A lone tryptophan stands at one edge of a helical patch on the protein component of ribonuclease P from Acidobacteriota, the target of this nanobody. Binding effects here are calculated, as are the structures, and none has been measured.

Target sequence: MRRRADFQRVYREGRKAVGRFVVVFAQTGEIGVRIGITASRRIGGAVVRNRARRRIRALVRQMEGTLANLHGEVVVNVRRGCAEAPWDLLVRDFAECLAKAVGRRGSPGG

Starting nanobody: QVQLVESGGGLVQAGGSLRLSCAASGSISNAPSVGWYRQAPGKQRELVAAILLEFPANYADSVKGRFTLSRDNAKNTVYLQMNSLKPEDTAVYYCNVFRNRNYWGQGTQVTVSS

The two are predicted to dock like this:
Amino acid sequence: MRRRADFQRVYREGRKAVGRFVVVFAQTGEIGVRIGITASRRIGGAVVRNRARRRIRALVRQMEGTLANLHGEVVVNVRRGCAEAPWDLLVRDFAECLAKAVGRRGSPGG
Amino acid sequence: QVQLVESGGGLVQAGGSLRLSCAASGSISNAPSVGWYRQAPGKQRELVAAILLEFPANYADSVKGRFTLSRDNAKNTVYLQMNSLKPEDTAVYYCNVFRNRNYWGQGTQVTVSS
Repeated sequence: MRRRADFQRVYREGRKAVGRFVVVFAQTGEIGVRIGITASRRIGGAVVRNRARRRIRALVRQMEGTLANLHGEVVVNVRRGCAEAPWDLLVRDFAECLAKAVGRRGSPGG
Repeated sequence: QVQLVESGGGLVQAGGSLRLSCAASGSISNAPSVGWYRQAPGKQRELVAAILLEFPANYADSVKGRFTLSRDNAKNTVYLQMNSLKPEDTAVYYCNVFRNRNYWGQGTQVTVSS
């Protein structure tokens, strides 16, 4: 999931969970898992955005086994502070948002 | 920082059952993910089952309906109940806890004979 049109579909039709450092959008699918990471210019300059993306990619890689069985599409939008957040806080924030967005049916919106 | 010790592996005939235990040296009650992986000779390590926070466990398709993952936070222990075992389940089974990073046990051998 790399195209802007794919991201827009998940934004419009998926479940959303708002955290302190990330917003996670998820839409359940039939086969496999696709993960996209976005960072708007509002969170900072290119260095800040690239650092935020790298941190989320590392986190996704470390949770790859868990994510592989979720089947669906996940978009992670980074928020201000993601690049600088203490790692433990970022991990917890992401995990909570992920669980809410892809977990149980009828999960509350962010 | 977290040490994980697996137990309960062994040799079992096909159709049999085993229960794996994973004792953690530190608290796992706030860990975002706990679970089990396995690695057969010459193959890549694969997820067997994992719990993400408070949500129901996720299982690999090959074990769904036969294996049950649970945890006891008071004992800092994660369990894998394995029923209706098949020779294809033969592997080294590793406990995994994800907190600020992944922690792994040393592994316990499960061998299922036909």

Numbering runs sequentially along each chain, without an antibody scheme. That tryptophan, Trp87, hydrogen-bonds to the backbone of Asn100 in the nanobody's CDR3. Nearby, nanobody Phe98 lies against target Leu59, Gln62, Met63 and Val91. CDR2 covers the target from Ala95 to Arg104, CDR1 reaches its Thr66 and Arg92, and the framework rests on its Gly65. Each mutant is compared with the parent sequence, meaning the best design so far.

## Position 55

F55R, in CDR2, comes out ahead in the prediction. The phenylalanine lay against target Ala99, Gly103 and Arg104. Arginine keeps Ala99, reaches Val102 and hydrogen-bonds to the Gly103 backbone, while nanobody Pro56 and Asn58 pick up target Arg104 and Asn69, respectively. A flexible, polar side chain may suit this helix end better than a ring. The mutant becomes the parent sequence.

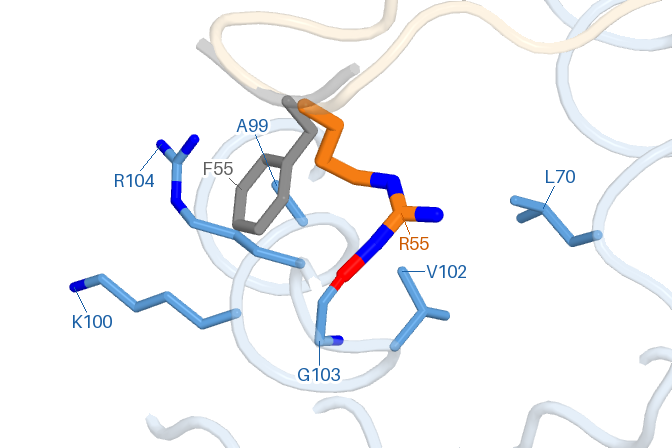
F55R near target Ala99, Val102, Gly103 and Arg104, with the old side chain gray, the new one orange and target residues blue. In every panel, a dashed line is a polar contact in that particular model; the text goes by what most predictions agree on, which may be fewer bonds.

## Position 32

With P32V in CDR1, the mutant again finishes ahead in the prediction. Proline touched target Val91 and Ala95, whereas valine touches only Ala95. Elsewhere, nanobody Asn100 gains packing and a hydrogen bond with target Asp88, and Pro56 leaves Arg104. Removing proline's backbone constraint may let the loops settle more favorably. Val32 is carried forward.

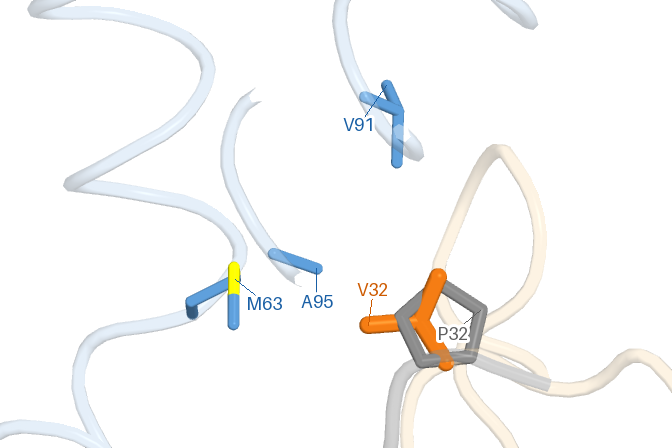
P32V beside target Met63, Val91 and Ala95.

## Position 53

L53F, in CDR2, falls behind in the prediction. The ring keeps leucine's contacts with target Ala95 and Glu96 and adds Ala99, but may be too bulky for this helix face. Leu53 stays. A hydrogen bond also appears between the nanobody's Tyr59 backbone and target Asn69. It recurs with many unrelated substitutions, so it says little about any one of them.

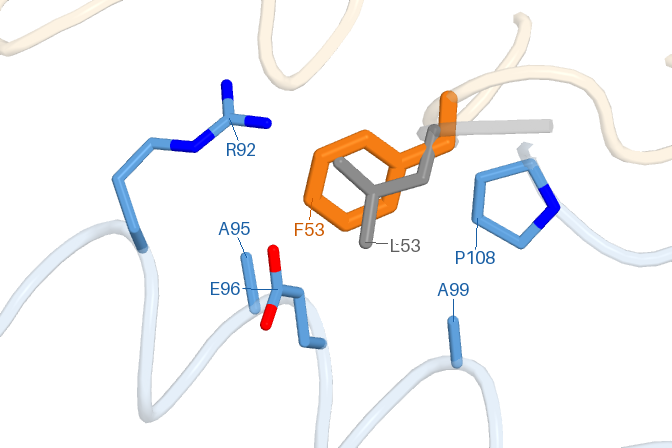
L53F facing target Ala95, Glu96 and Ala99.

## Position 50

The CDR2 substitution A50S leaves the prediction about level. Serine, like alanine, only grazes target Thr66, and its hydroxyl finds no partner on the target here. The parent sequence is retained.

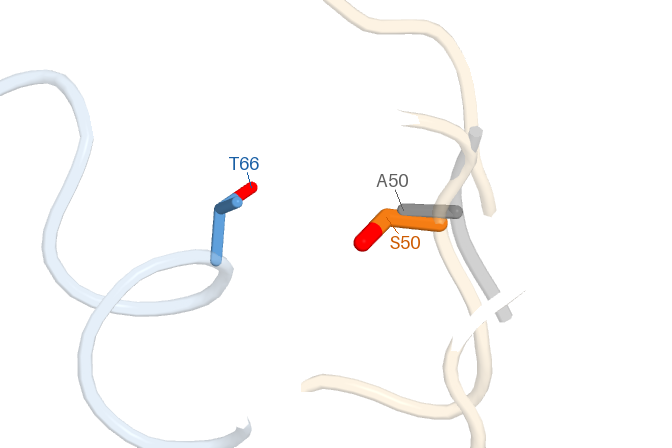
A50S next to target Thr66.

## Position 31

A31I, in CDR1, makes no clear predicted difference and is set aside. Both side chains merely brush target Arg92. Nanobody Arg99 gains a salt bridge to target Asp88, but Asn100 loses its hold on that residue and Asn30 loses its backbone bond to Arg92. These shifts may cancel.

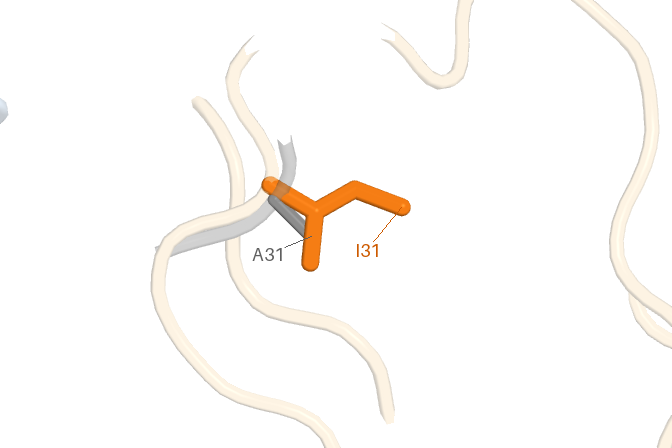
A31I, with no target residue close enough to be drawn.

## An acid at position 55

R55E comes out even with the parent sequence, which keeps Arg55. Glutamate still rests on target Ala99 but gives up the hydrogen bond to Gly103. Since reversing the charge costs nothing evident, the earlier gain may owe more to removing phenylalanine than to adding arginine.

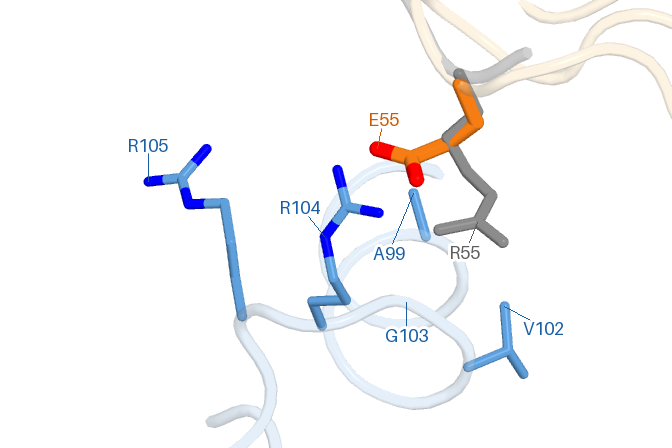
R55E near target Ala99, Gly103 and Arg104.

## Isoleucine at position 32

The prediction hardly moves with V32I. Isoleucine extends valine's contact with target Ala95 to Val91 and Arg92, yet the wider contact brings no advantage. Either branched side chain seems adequate, and valine stays.

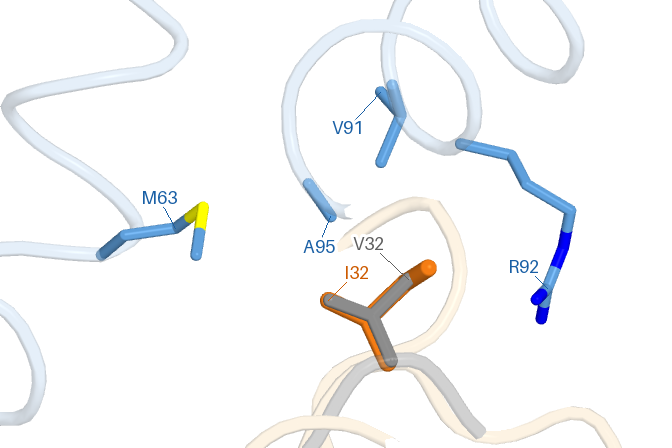
V32I against target Val91, Arg92 and Ala95.

## Positions 55 and 59

Together in CDR2, R55S and Y59R finish level with the parent sequence and are not kept. Serine loses the bond to target Gly103 and scarcely reaches Ala99. Tyr59 skimmed target Asn69 and Gly109, and its replacement skims only Asn69. Nanobody Asn58 gains a hydrogen bond to the target's Thr66 backbone, which could offset a loss.

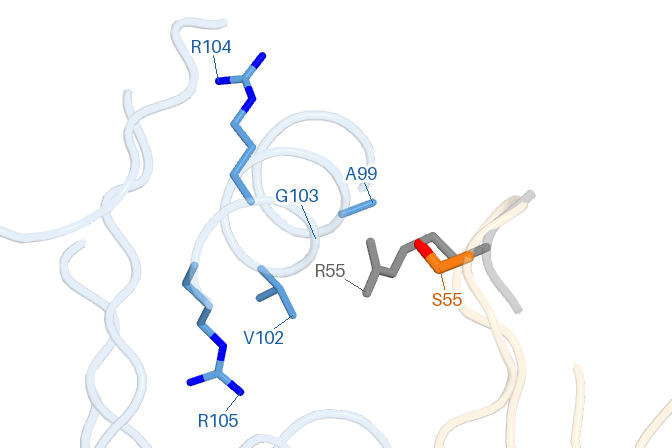
R55S near target Ala99, Val102 and Gly103.

## Arginine at position 59

Y59R alone is also neither ahead nor behind in the prediction. Arginine again just brushes target Asn69, while framework Leu47 slips off target Gly65. The side chain at 59 appears peripheral, and the parent sequence stands.

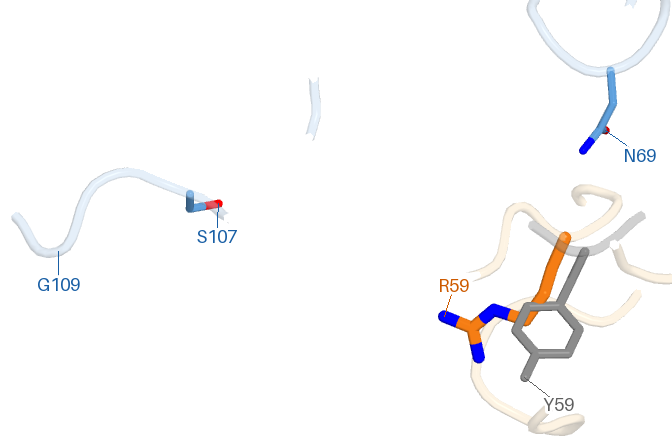
Y59R near target Asn69, Ser107 and Gly109.

## Position 30

For N30D in CDR1, the predicted result is a tie. An acid might be expected to pair with target Arg92, but aspartate only keeps the hydrogen bond made through its backbone, which needs no particular side chain. Asn30 is retained.

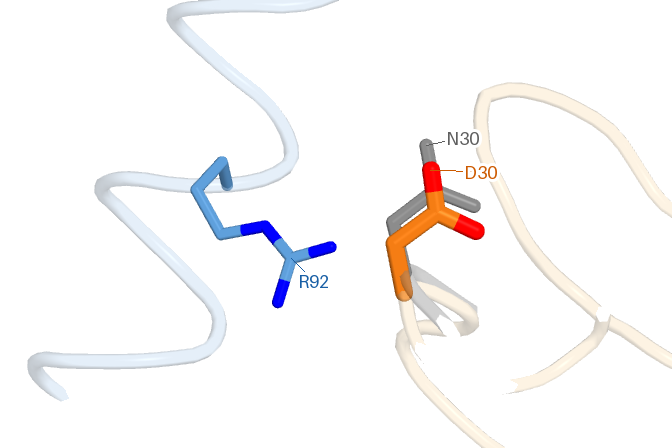
N30D beside target Arg92.

## Position 102

N102Q, in CDR3, comes out behind in the prediction and is dropped. Both amides hydrogen-bond to the backbone of target Gln62, so the contacts do not explain the loss. Glutamine's extra methylene may make the same bond harder to hold in place.

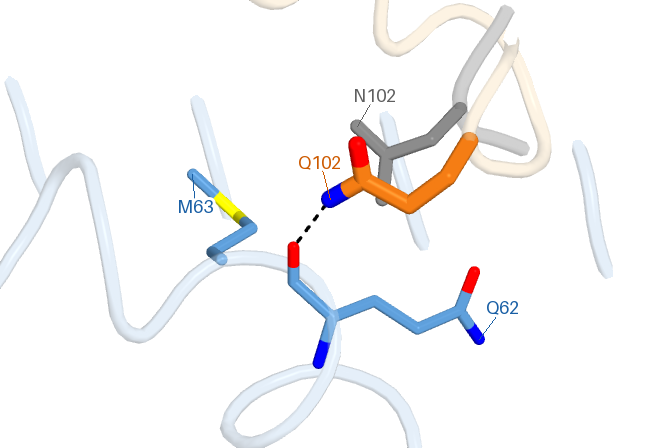
N102Q beside target Gln62 and Met63.

## Phenylalanine at position 59

Y59F leaves the predicted standing unchanged. Where tyrosine lightly touched target Asn69 and Gly109, phenylalanine shows the recurring backbone bond to Asn69. The hydroxyl looks dispensable, but removing it gains nothing, so Tyr59 stays.

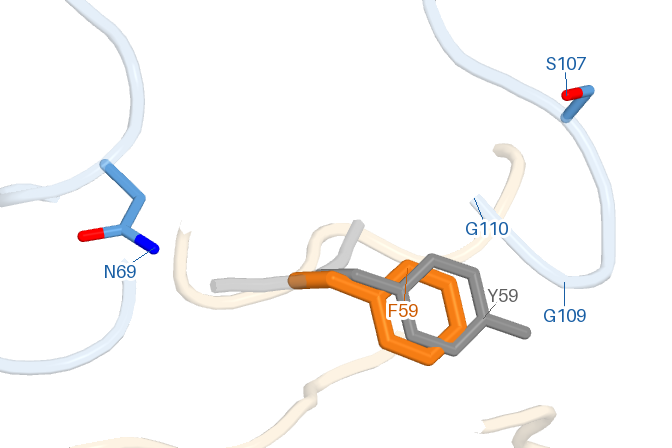
Y59F near target Asn69, Ser107 and Gly109.

## Positions 33 and 50

Combining S33I in CDR1 with A50S in CDR2 puts the mutant ahead in the prediction. Nanobody Ser33, hydrogen-bonded to target Thr66 at the start, only grazes it in the parent sequence. Isoleucine nestles against both Met63 and Thr66, and Ser50 now hydrogen-bonds to Thr66, although nanobody Asn100 loses its packing against target Asp88.

Threonine offers a methyl group and a hydroxyl, which suits a nonpolar and a polar partner together. A50S alone was neutral, so Ile33 appears necessary for the gain, though it may need the serine's help. Both substitutions enter the parent sequence.

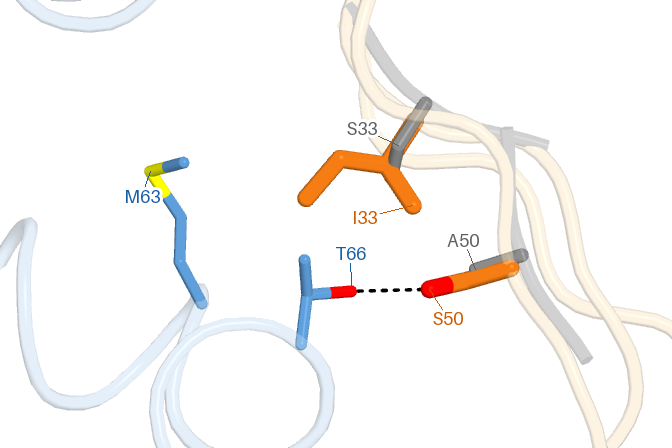
S33I and A50S around target Met63 and Thr66.

## Positions 59 and 100

Y59E with the CDR3 substitution N100E draws level in the prediction and is not adopted. Glu59 loses the backbone bond to target Asn69, keeping only a light touch. Glu100 preserves the bond to target Trp87, as is plausible for a contact made by the main chain.

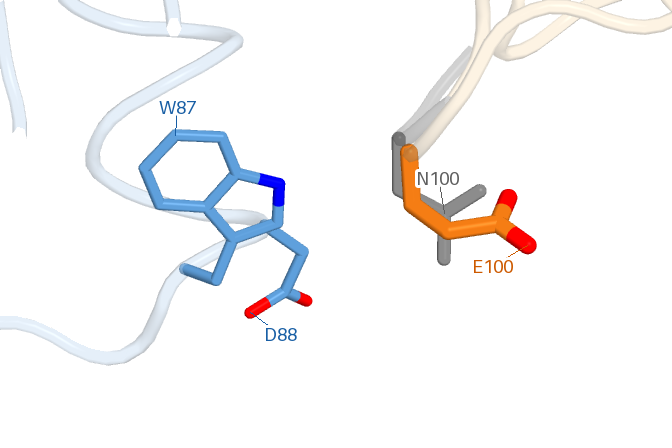
N100E next to target Trp87 and Asp88.

## Positions 52 and 98

L52R in CDR2 plus F98Y in CDR3 lands far behind in the prediction and is discarded. In the parent sequence, Leu52 sits on target Leu98 and Ala99, and Phe98 on target Leu59, Gln62, Met63 and Val91. The mutant cannot be placed reliably on the target, so its contacts are unknown. Burying a charge or a hydroxyl against these largely nonpolar surfaces is probably costly, but either substitution, or both, could be responsible.

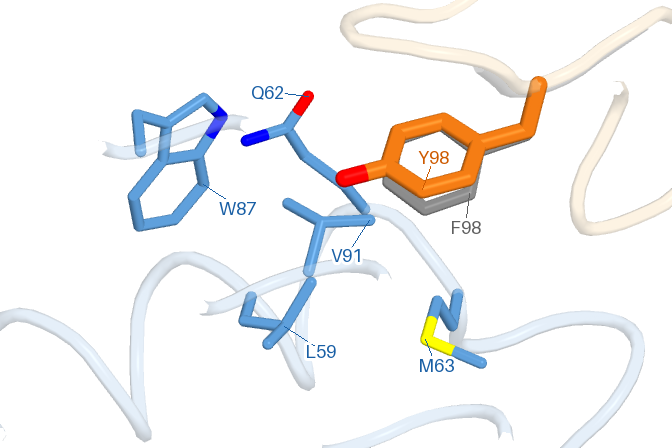
F98Y, laid onto the earlier design's pose, among target Leu59, Gln62, Met63, Trp87 and Val91.

## Positions 53 and 100

L53I and N100S jointly produce no clear predicted change. Isoleucine adds target Ala99 to leucine's contacts, as phenylalanine did. Serine keeps the backbone bond to target Trp87 and also touches and hydrogen-bonds to Asp88. An aliphatic residue at 53 may fit better than a ring, though the serine could mask a cost. Neither is kept.

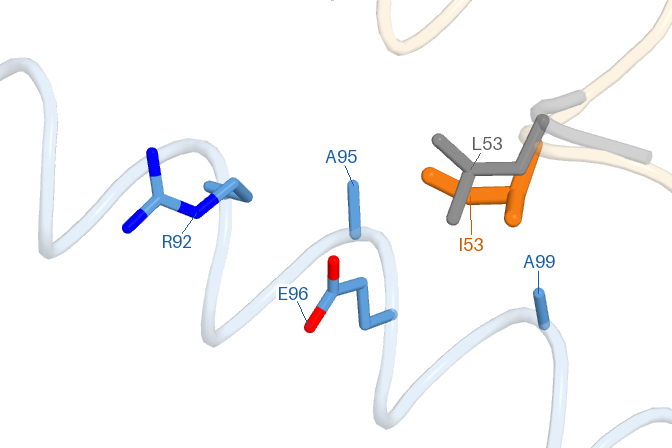
L53I facing target Ala95, Glu96 and Ala99.

## Positions 50 and 101

The pair S50D and R101A comes out about equal to the parent sequence and is left aside. Aspartate maintains serine's hydrogen bond to target Thr66 and adds some packing, suggesting that either small polar residue can serve. In CDR3, position 101 scarcely meets target Gln62 as arginine or as alanine.

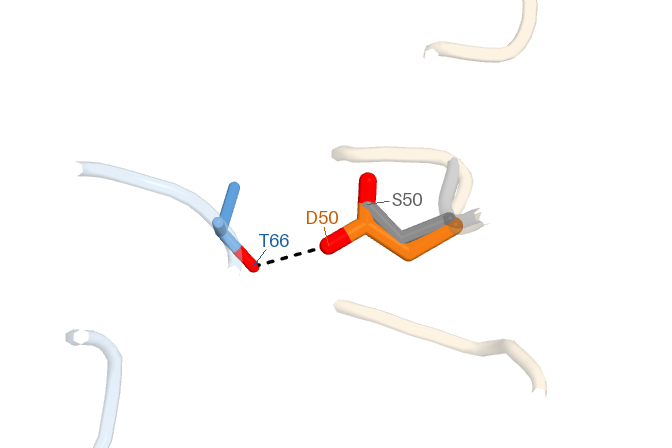
S50D beside target Thr66.

## Glutamine at position 59

Y59Q neither gains nor loses ground in the prediction. The backbone bond to target Asn69 fades to a glancing contact, apparently at little cost. Tyr59 remains.

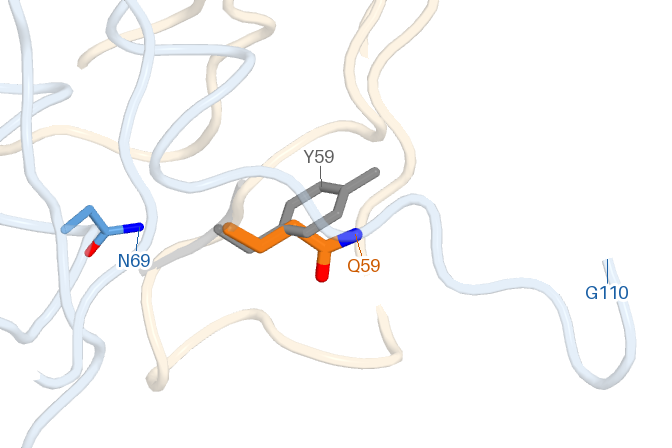
Y59Q near target Asn69 and Gly110.

## What the target wants

The best design carries P32V, S33I, A50S and F55R. It comes out far ahead of the starting nanobody in the prediction, with a confidently modelled interface.

Final nanobody: QVQLVESGGGLVQAGGSLRLSCAASGSISNAVIVGWYRQAPGKQRELVASILLERPANYADSVKGRFTLSRDNAKNTVYLQMNSLKPEDTAVYYCNVFRNRNYWGQGTQVTVSS

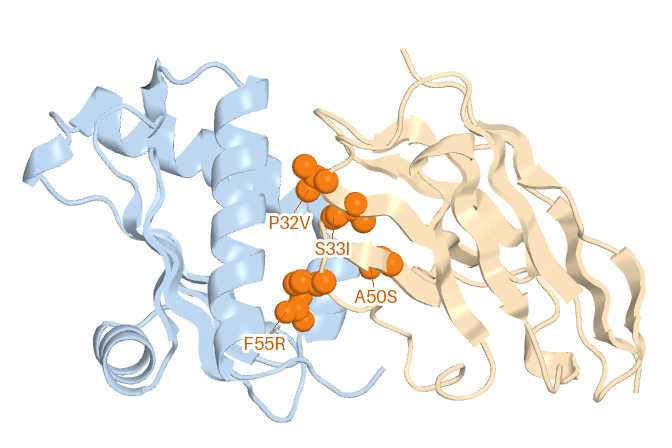
The whole final complex, with the target pale blue, the nanobody pale orange and the side chains that differ from the start as orange spheres.

The predictions favor a nonpolar core on the target's helices. Nanobody Phe98 covers the patch around target Met63 and Val91, while Leu52 and Leu53 cover the stretch from Ala95 to Ala99. A branched aliphatic residue at 32 suits target Ala95, and isoleucine at 33 with a small polar residue at 50 complements target Met63 and Thr66.

At the rim, the models prefer asparagine at 102 for bonding to the target's Gln62 backbone. Position 55 fares better as arginine than as phenylalanine, but accepts other polar residues. Positions 30, 59 and 100 bond through their backbones and tolerate the replacements tried.

The predictions argue against phenylalanine at 53, glutamine at 102, and arginine at 52 combined with tyrosine at 98. They also give no reason to add contacts for their own sake, since a side chain that touches more of this target often comes out no further ahead.